Substitutions in a nanobody directed at a DUF4160 protein

Target, a DUF4160 domain-containing protein from the PVC group: MPKVACFQIPGLTCWFWSNDHEPPHFHVKRDGEWELRVKFLESVDQMFELVWGAEPKAKLLRKITQAVAENRMNLLAEWEANVNQ

Starting binder, a 125-residue nanobody: DVQLVESGGGLVQPGGSLRLSCAASGRSFSASEMGWFRQAPGKAREFVVAILWTGTTNDAVSLEGRFTISRDNAKNTVYLQINSLRPEDTAVYYCASELLEYSPSRGGDVYNIYWGQGTLVTVSS

This is the structural model for those sequences.
């Protein structure tokens, strides 16, 4: 289960599934609290999908949004290398 | 639509330098984020470097700062300066453009990635 390499957010685990499909996305969790799917090629209003748990606080969602915006092309390359091999 | 045309590839010796260009046409160049990728035979396409519309750059850490992106908005062109070339840098280099566009099929805005045809860089003694 490859972790996202191009950024780190303290307290969060970000990863790709090796057998996942389009649209390009990664997963992020805060241990014991929640997990999101992050569709990083979609605009912020459609980017996040709650997989389980309580909805994350807005400040944390903004941190994830900023990391995506700064690394979107790198995320695409990582997704392609880990999912579409 | 956006069209990207790379140029400047060729045969170079190890330790050399090369400057690639990517001429963009179509929709607003200054609003797009631009980047360079590369693909060696039999490998996945690899991120090299991007420049955000703000001018901020983001490069792949594994490339040790040998790759520098710059942009000239007046010419709708991005450049990739490659220094200290190594045989493992041999690849087809692709320019990429990222633009946020409304998608009727998705019912919202999505980031569309536009690709050039690529330019081959060969590093060989």
């Amino acid at each position: 289960m490859p972790k996202v390499a191009c950024f780190q957010i303290p307290g969060l685990t970000c990863w790709f599934w090796s057998n996942d499909h389009e649209p390009p996305h990664f997963h992020v969790k805060r241990d014991g609290e929640w997990e999101l799917r992050v569709k990083f090629l979609e605009s912020v209003d459609q980017m996040f999908e709650l997989v389980w748990g309580a909805e994350p606080k807005a400040k944390l969602l903004r941190k994830i949004t900023q990391a995506v915006a700064e690394n979107r092309m790198n995320l695409l390359a990582e997704w392609e290398a880990n999912v579409n091999q | 639509d956006v069209q990207l045309v790379e140029s400047g590839g060729g045969l170079v010796q190890p330790g050399g330098s090369l400057r690639l260009s990517c001429a963009a046409s179509g929709r607003s160049f200054s609003a797009s984020e631009m980047g360079w990728f590369r693909q060696a035979p039999g490998k996945a396409r690899e991120f090299v470097v991007a420049i955000l519309w703000t001018g901020t750059t983001n490069d792949a850490v594994s490339l040790e700062g040998r790759f520098t992106i710059s942009r000239d908005n007046a010419k709708n062109t991005v450049y990739l300066q490659i220094n200290s070339l190594r045989p493992e840098d041999t690849a087809v280099y692709y320019c990429a453009s990222e633009l946020l566009e409304y998608s009727p099929s998705r019912g919202g805005d999505v980031y569309n990635i536009y690709w050039g045809q690529g330019t081959l860089v060969t590093v060989s003694s």

The site combined a helical stretch of the target, from A69 to A81, with loop residues around L41, E42 and S43. The binder's framework residues F37 and F47 lay against target M73, and its R45 paired with target E80. Its CDR2 met target E70 and N71, while its CDR3 reached the loop and target R72. Numbering is sequential along each chain, not an antibody scheme. All structures and binding effects here came from computation, with nothing measured.

Mutant 1. S97G and R106W were made together in CDR3 of the starting design, the initial running best. S97 had grazed target M73, and R106 had formed a salt bridge with target E42. The predicted grip on the target loosened. The binder adopted a different pose, with G97 making no lasting contact and W106 lying against target V44, F48, L61 and R62, its backbone hydrogen-bonded to R62. Trading a charge pair for a large aromatic may have favored the shift, but neither substitution was tested alone.

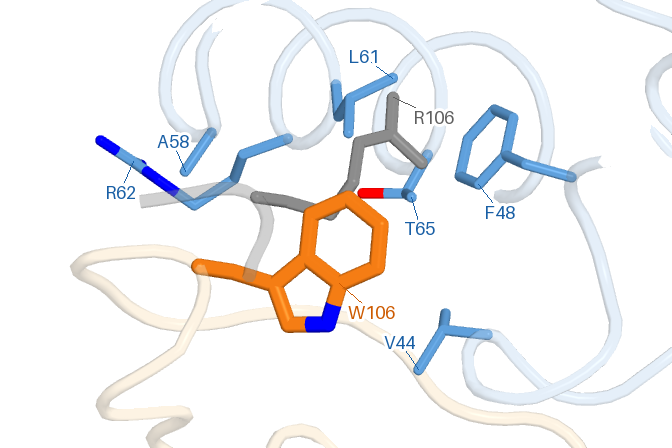
R106W near target V44, F48, L61 and R62, with the old binder laid onto the new pose; the old side chain is gray, the new one orange and the target's residues blue. In every panel, a dashed line is a polar contact in that particular model; only those that persist from model to model count as bonds in the text.

Mutant 2. L52R in CDR2 was combined with D109N in CDR3. L52 had only brushed target A69 and E70, while D109 had hydrogen-bonded through its backbone to target S43. The pair strengthened the predicted interaction and became the running best. R52 lay along target E70 and hydrogen-bonded to the backbone of A69 and E70, N109 kept the bonds to S43, and binder E33 gained contact with target M73. Arginine can donate hydrogen bonds that leucine cannot, and N109 removed a negative charge near an acidic loop, so either may have helped.

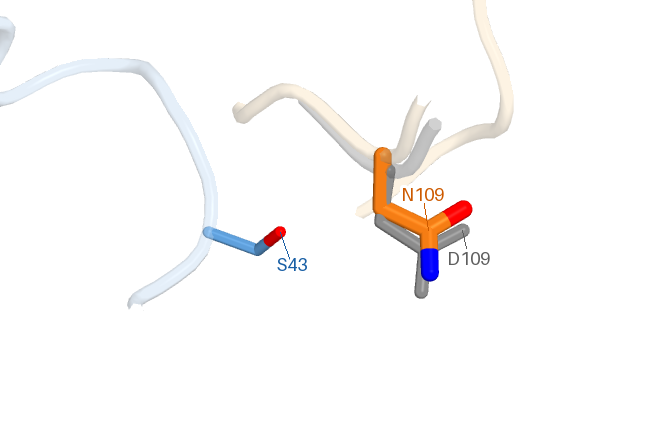
D109N beside target S43.

Mutant 3. G108R replaced a CDR3 glycine that had lightly touched target Q46. It yielded a binder predicted to grip less firmly than the running best. R108 formed a salt bridge with target E42 and rested against Q46, but the backbone hydrogen bonds from binder G107 to target Q46 and from binder N109 to target S43 disappeared. Glycine may have allowed a loop shape worth more than the new charge pair.

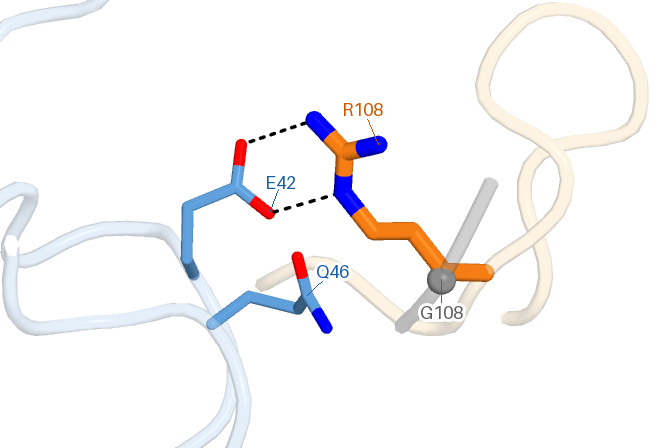
G108R with target E42 and Q46.

Mutant 4. G35Y changed a CDR1 glycine that had sat at the edge of target M73. Introduced into this binder, it was a large setback for predicted binding. No reliable pose emerged, so new contacts could not be read. There was probably no room for a tyrosine ring so close to M73.

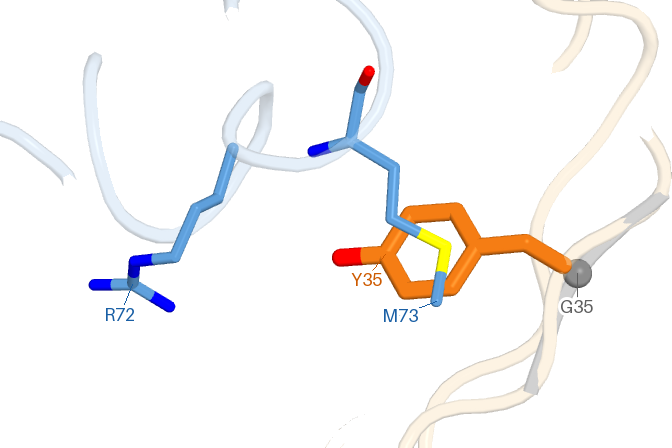
G35Y near target R72 and M73, with the variant laid onto the earlier design's pose.

Mutant 5. T56K changed a CDR2 residue with no lasting target contact. The modelled grip neither tightened nor loosened appreciably, and the running best stood. K56 found no steady partner either, suggesting an exposed position that contributed little.

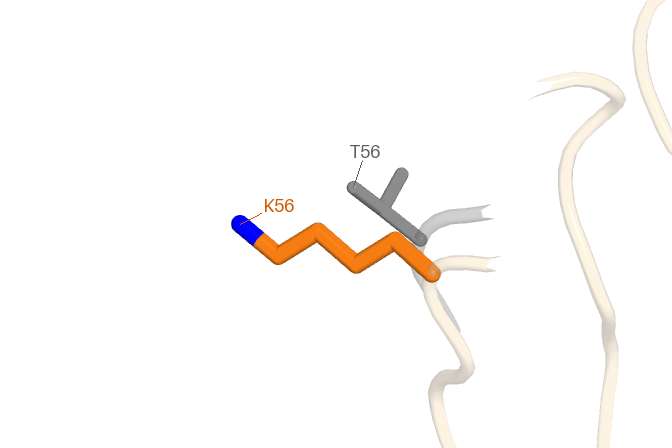
T56K, with no target residue close enough to be drawn.

Mutant 6. L100Q replaced a CDR3 leucine that had skimmed target S43. This substitution weakened the predicted interaction. Q100 touched S43 just as lightly, so the contacts did not explain the loss.

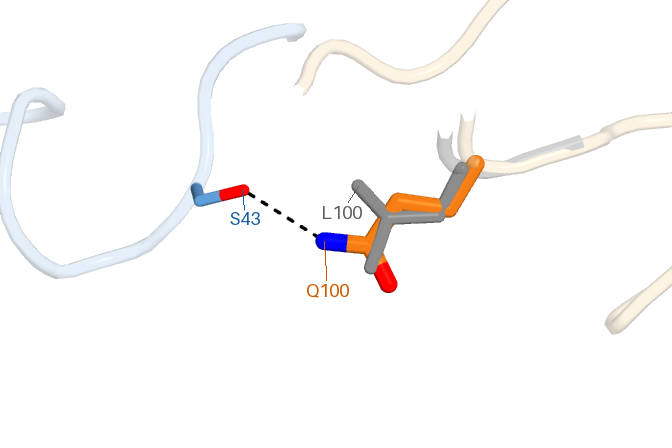
L100Q beside target S43.

Mutant 7. A50L in CDR2 was paired with Y111R in CDR3. A50 had grazed target M73, whereas Y111 had lain against target L41, E42 and R72 and shared a backbone hydrogen bond with L41. The pair yielded a binder expected to grip far less firmly than the running best. It had no dependable pose. Leucine may have crowded M73, or arginine may have failed to replace the ring, and this mutant could not separate the two.

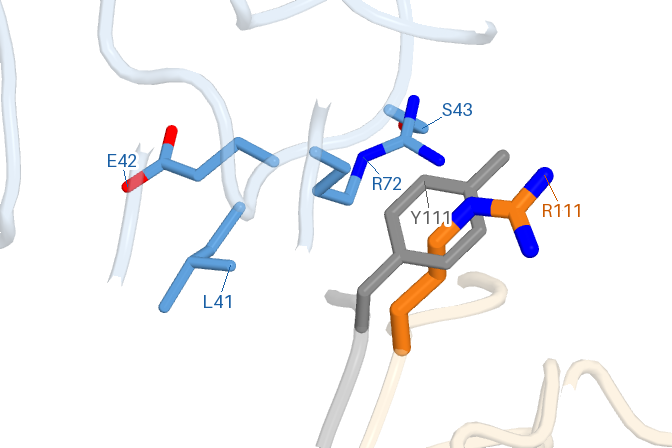
Y111R near target L41, E42, S43 and R72, with the variant laid onto the earlier design's pose.

Mutant 8. Y111D alone changed the tyrosine that had spanned target L41, E42 and R72. It was a severe setback for computed binding. The binder again could not be placed with confidence. With both charges now tried, the likeliest common cause was loss of the broad aromatic surface.

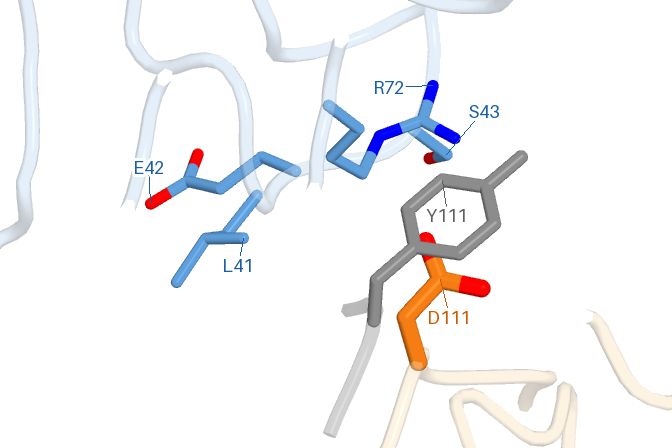
Y111D near target L41, E42, S43 and R72, with the variant laid onto the earlier design's pose.

Mutant 9. I113F replaced a CDR3 isoleucine that had rested against target L76. The predicted grip tightened, and this mutant became the running best, carrying L52R and D109N with it. F113 kept L76 and also reached target L41 and M73. The larger ring apparently filled more of the hydrophobic patch between the target's loop and helix.

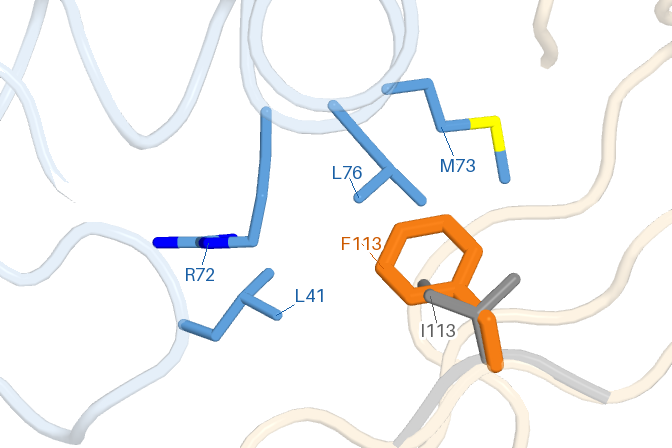
I113F among target L41, R72, M73 and L76.

Mutant 10. N109F revisited the CDR3 position whose backbone had bonded to target S43. It left the predicted interaction about the same and was not kept. F109 made the same hydrogen bonds, as aspartate and asparagine had, which suggested that this contact did not depend on a particular side chain.

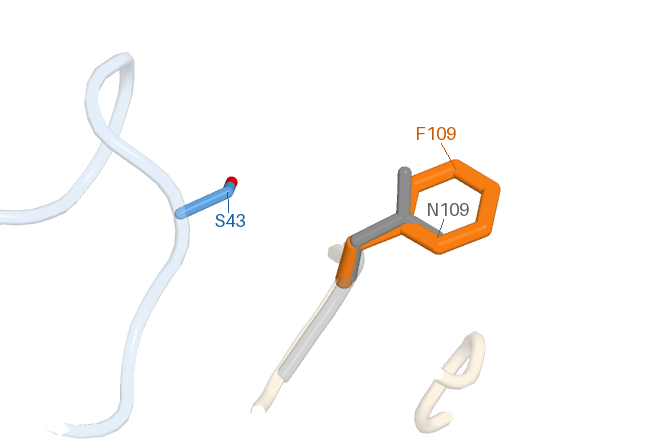
N109F beside target S43.

Mutant 11. A96V enlarged a CDR3 alanine that had just reached target M73. It yielded a binder predicted to grip about as firmly as the running best, which stayed in place. V96 made fuller contact with M73, but binder F113 lost touch with target L41. The gain and the loss may have cancelled.

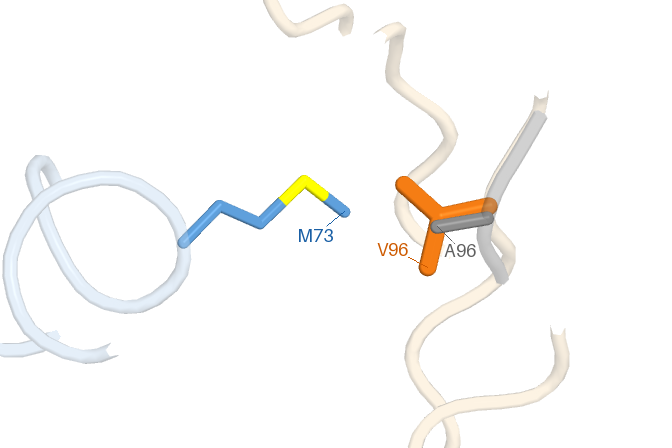
A96V beside target M73.

Mutant 12. S32A removed a hydroxyl from a CDR1 residue that had no steady target contact. It was a neutral change for modelled binding and was set aside. A32 also stayed clear of the target. Binder R52 gained contacts with target E70 and binder E98 with target R72, while binder E33 lost target M73, but these shifts seemed to matter little overall.

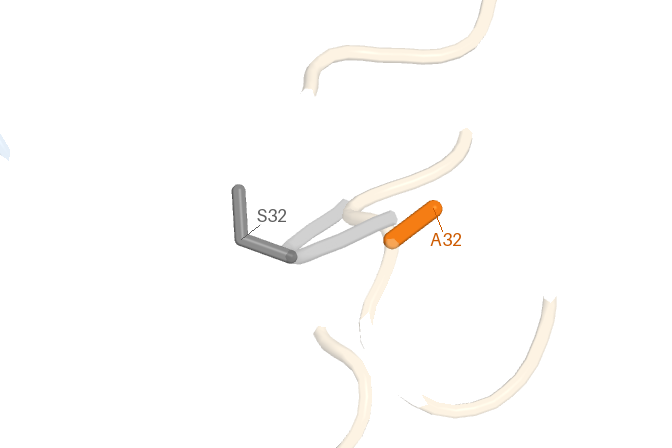
S32A, with no target residue near enough to be drawn.

Mutant 13. E33R in CDR1 was combined with G108R in CDR3. E33 had lain against target M73, and G108 had brushed target Q46. The predicted grip loosened. R33 hydrogen-bonded to the backbone of target A69 and E70, while binder R52 lost its bond to A69, as though the arginines competed. R108 again paired with target E42 and touched Q46, and binder E98 settled against target R72. G108R had been unfavorable alone, but the bonds to S43 survived here, and the share of E33R remained unknown.

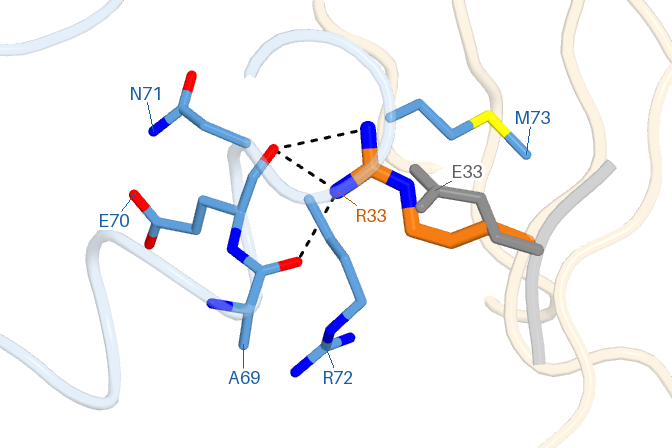
E33R near target A69, E70, N71, R72 and M73.

Mutant 14. Y111M put a flexible, nonpolar side chain in place of the ring that had met target L41, E42 and R72. It greatly weakened the predicted interaction. No trustworthy pose was found, suggesting that hydrophobicity alone could not stand in for tyrosine's shape or hydroxyl.

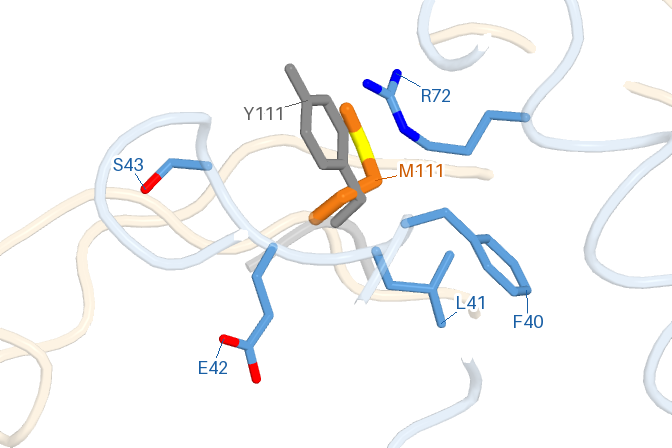
Y111M near target F40, L41, E42, S43 and R72.

Mutant 15. G107N and Y111G were made together in CDR3. G107 had lightly touched target Q46, and Y111 had covered target L41, E42 and R72. The resulting binder was predicted to grip much less firmly than the running best. Its placement was uncertain. Losing the tyrosine was probably enough, given the other replacements there, so G107N could not be judged.

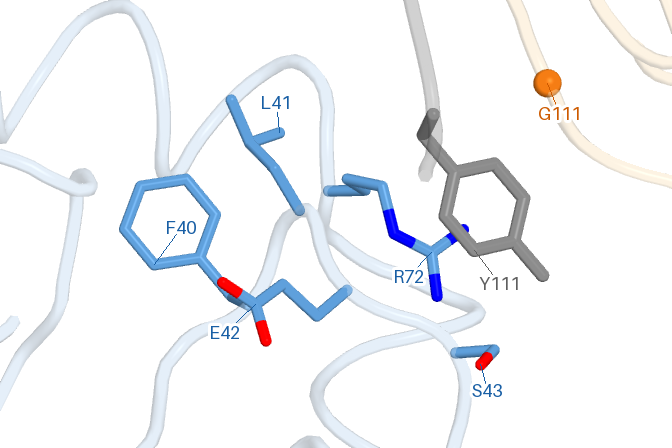
Y111G near target F40, L41, E42, S43 and R72, with the variant laid onto the earlier design's pose.

Mutant 16. A31R in CDR1 was paired with T56K in CDR2, where neither original residue had steadily touched the target. Together they were neutral for predicted binding and were not carried forward. R31 found no lasting partner, K56 now formed a salt bridge with target E70, and binder E98 gained contact with target R72. An exposed charge pair often gains little over contact with water, which may explain why K56 mattered little with or without one.

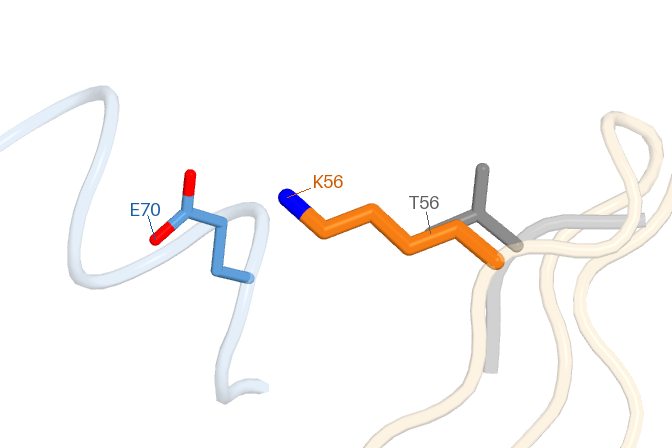
T56K beside target E70.

Mutant 17. Y111V placed a small, branched residue where tyrosine had lain across target L41, E42 and R72. The computed grip loosened sharply. V111 kept the backbone bond to L41 and still touched L41 and R72, but no longer reached E42. Binder N109 lost part of its hydrogen bonding to target S43, although binder E98 gained contact with R72. The full tyrosine side chain probably both covered this surface and steadied the neighboring CDR3 backbone.

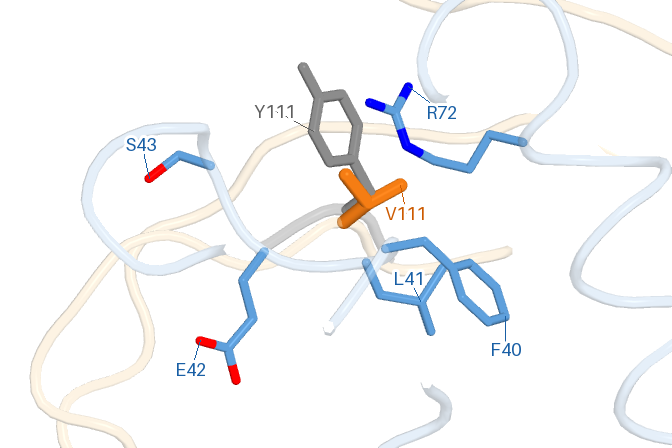
Y111V near target F40, L41, E42, S43 and R72.

The best design overall was mutant 9, carrying L52R, D109N and I113F. It was predicted to bind better than the start, with moderate confidence in its interface.

Final sequence: DVQLVESGGGLVQPGGSLRLSCAASGRSFSASEMGWFRQAPGKAREFVVAIRWTGTTNDAVSLEGRFTISRDNAKNTVYLQINSLRPEDTAVYYCASELLEYSPSRGGNVYNFYWGQGTLVTVSS

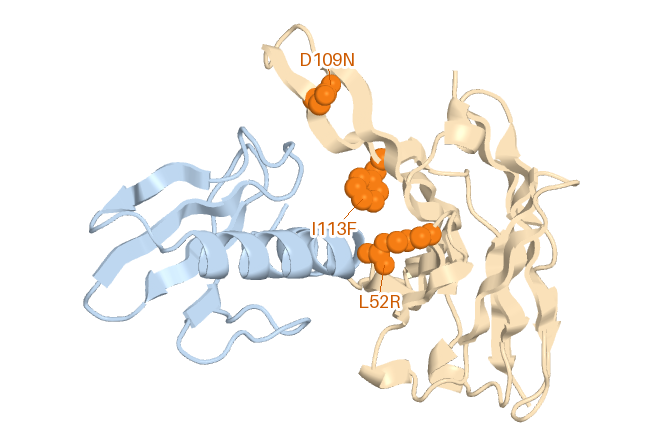
The whole final complex, with the target pale blue, the binder pale orange and the side chains that differ from the start as orange spheres.

The predictions favored a binder with aromatic side chains between the target's loop and helix: tyrosine at 111 against target L41, E42 and R72, and phenylalanine at 113 against target L41, M73 and L76. Binder F37, F47 and W115 covered more of the helix, and binder R45 and E98 formed salt bridges with target E80 and R72, though none of these was varied. Arginine at 52, bonding to the target backbone at A69, was favored together with asparagine at 109, where the backbone held target S43 and phenylalanine served about as well.

The predictions argued against replacing binder Y111, putting a bulky ring at G35, arginine at G108 or glutamine at L100, and combining S97G with R106W. The substitutions tried at binder positions 31, 32, 56 and 96 made little difference, and new salt bridges at the rim brought no predicted gain.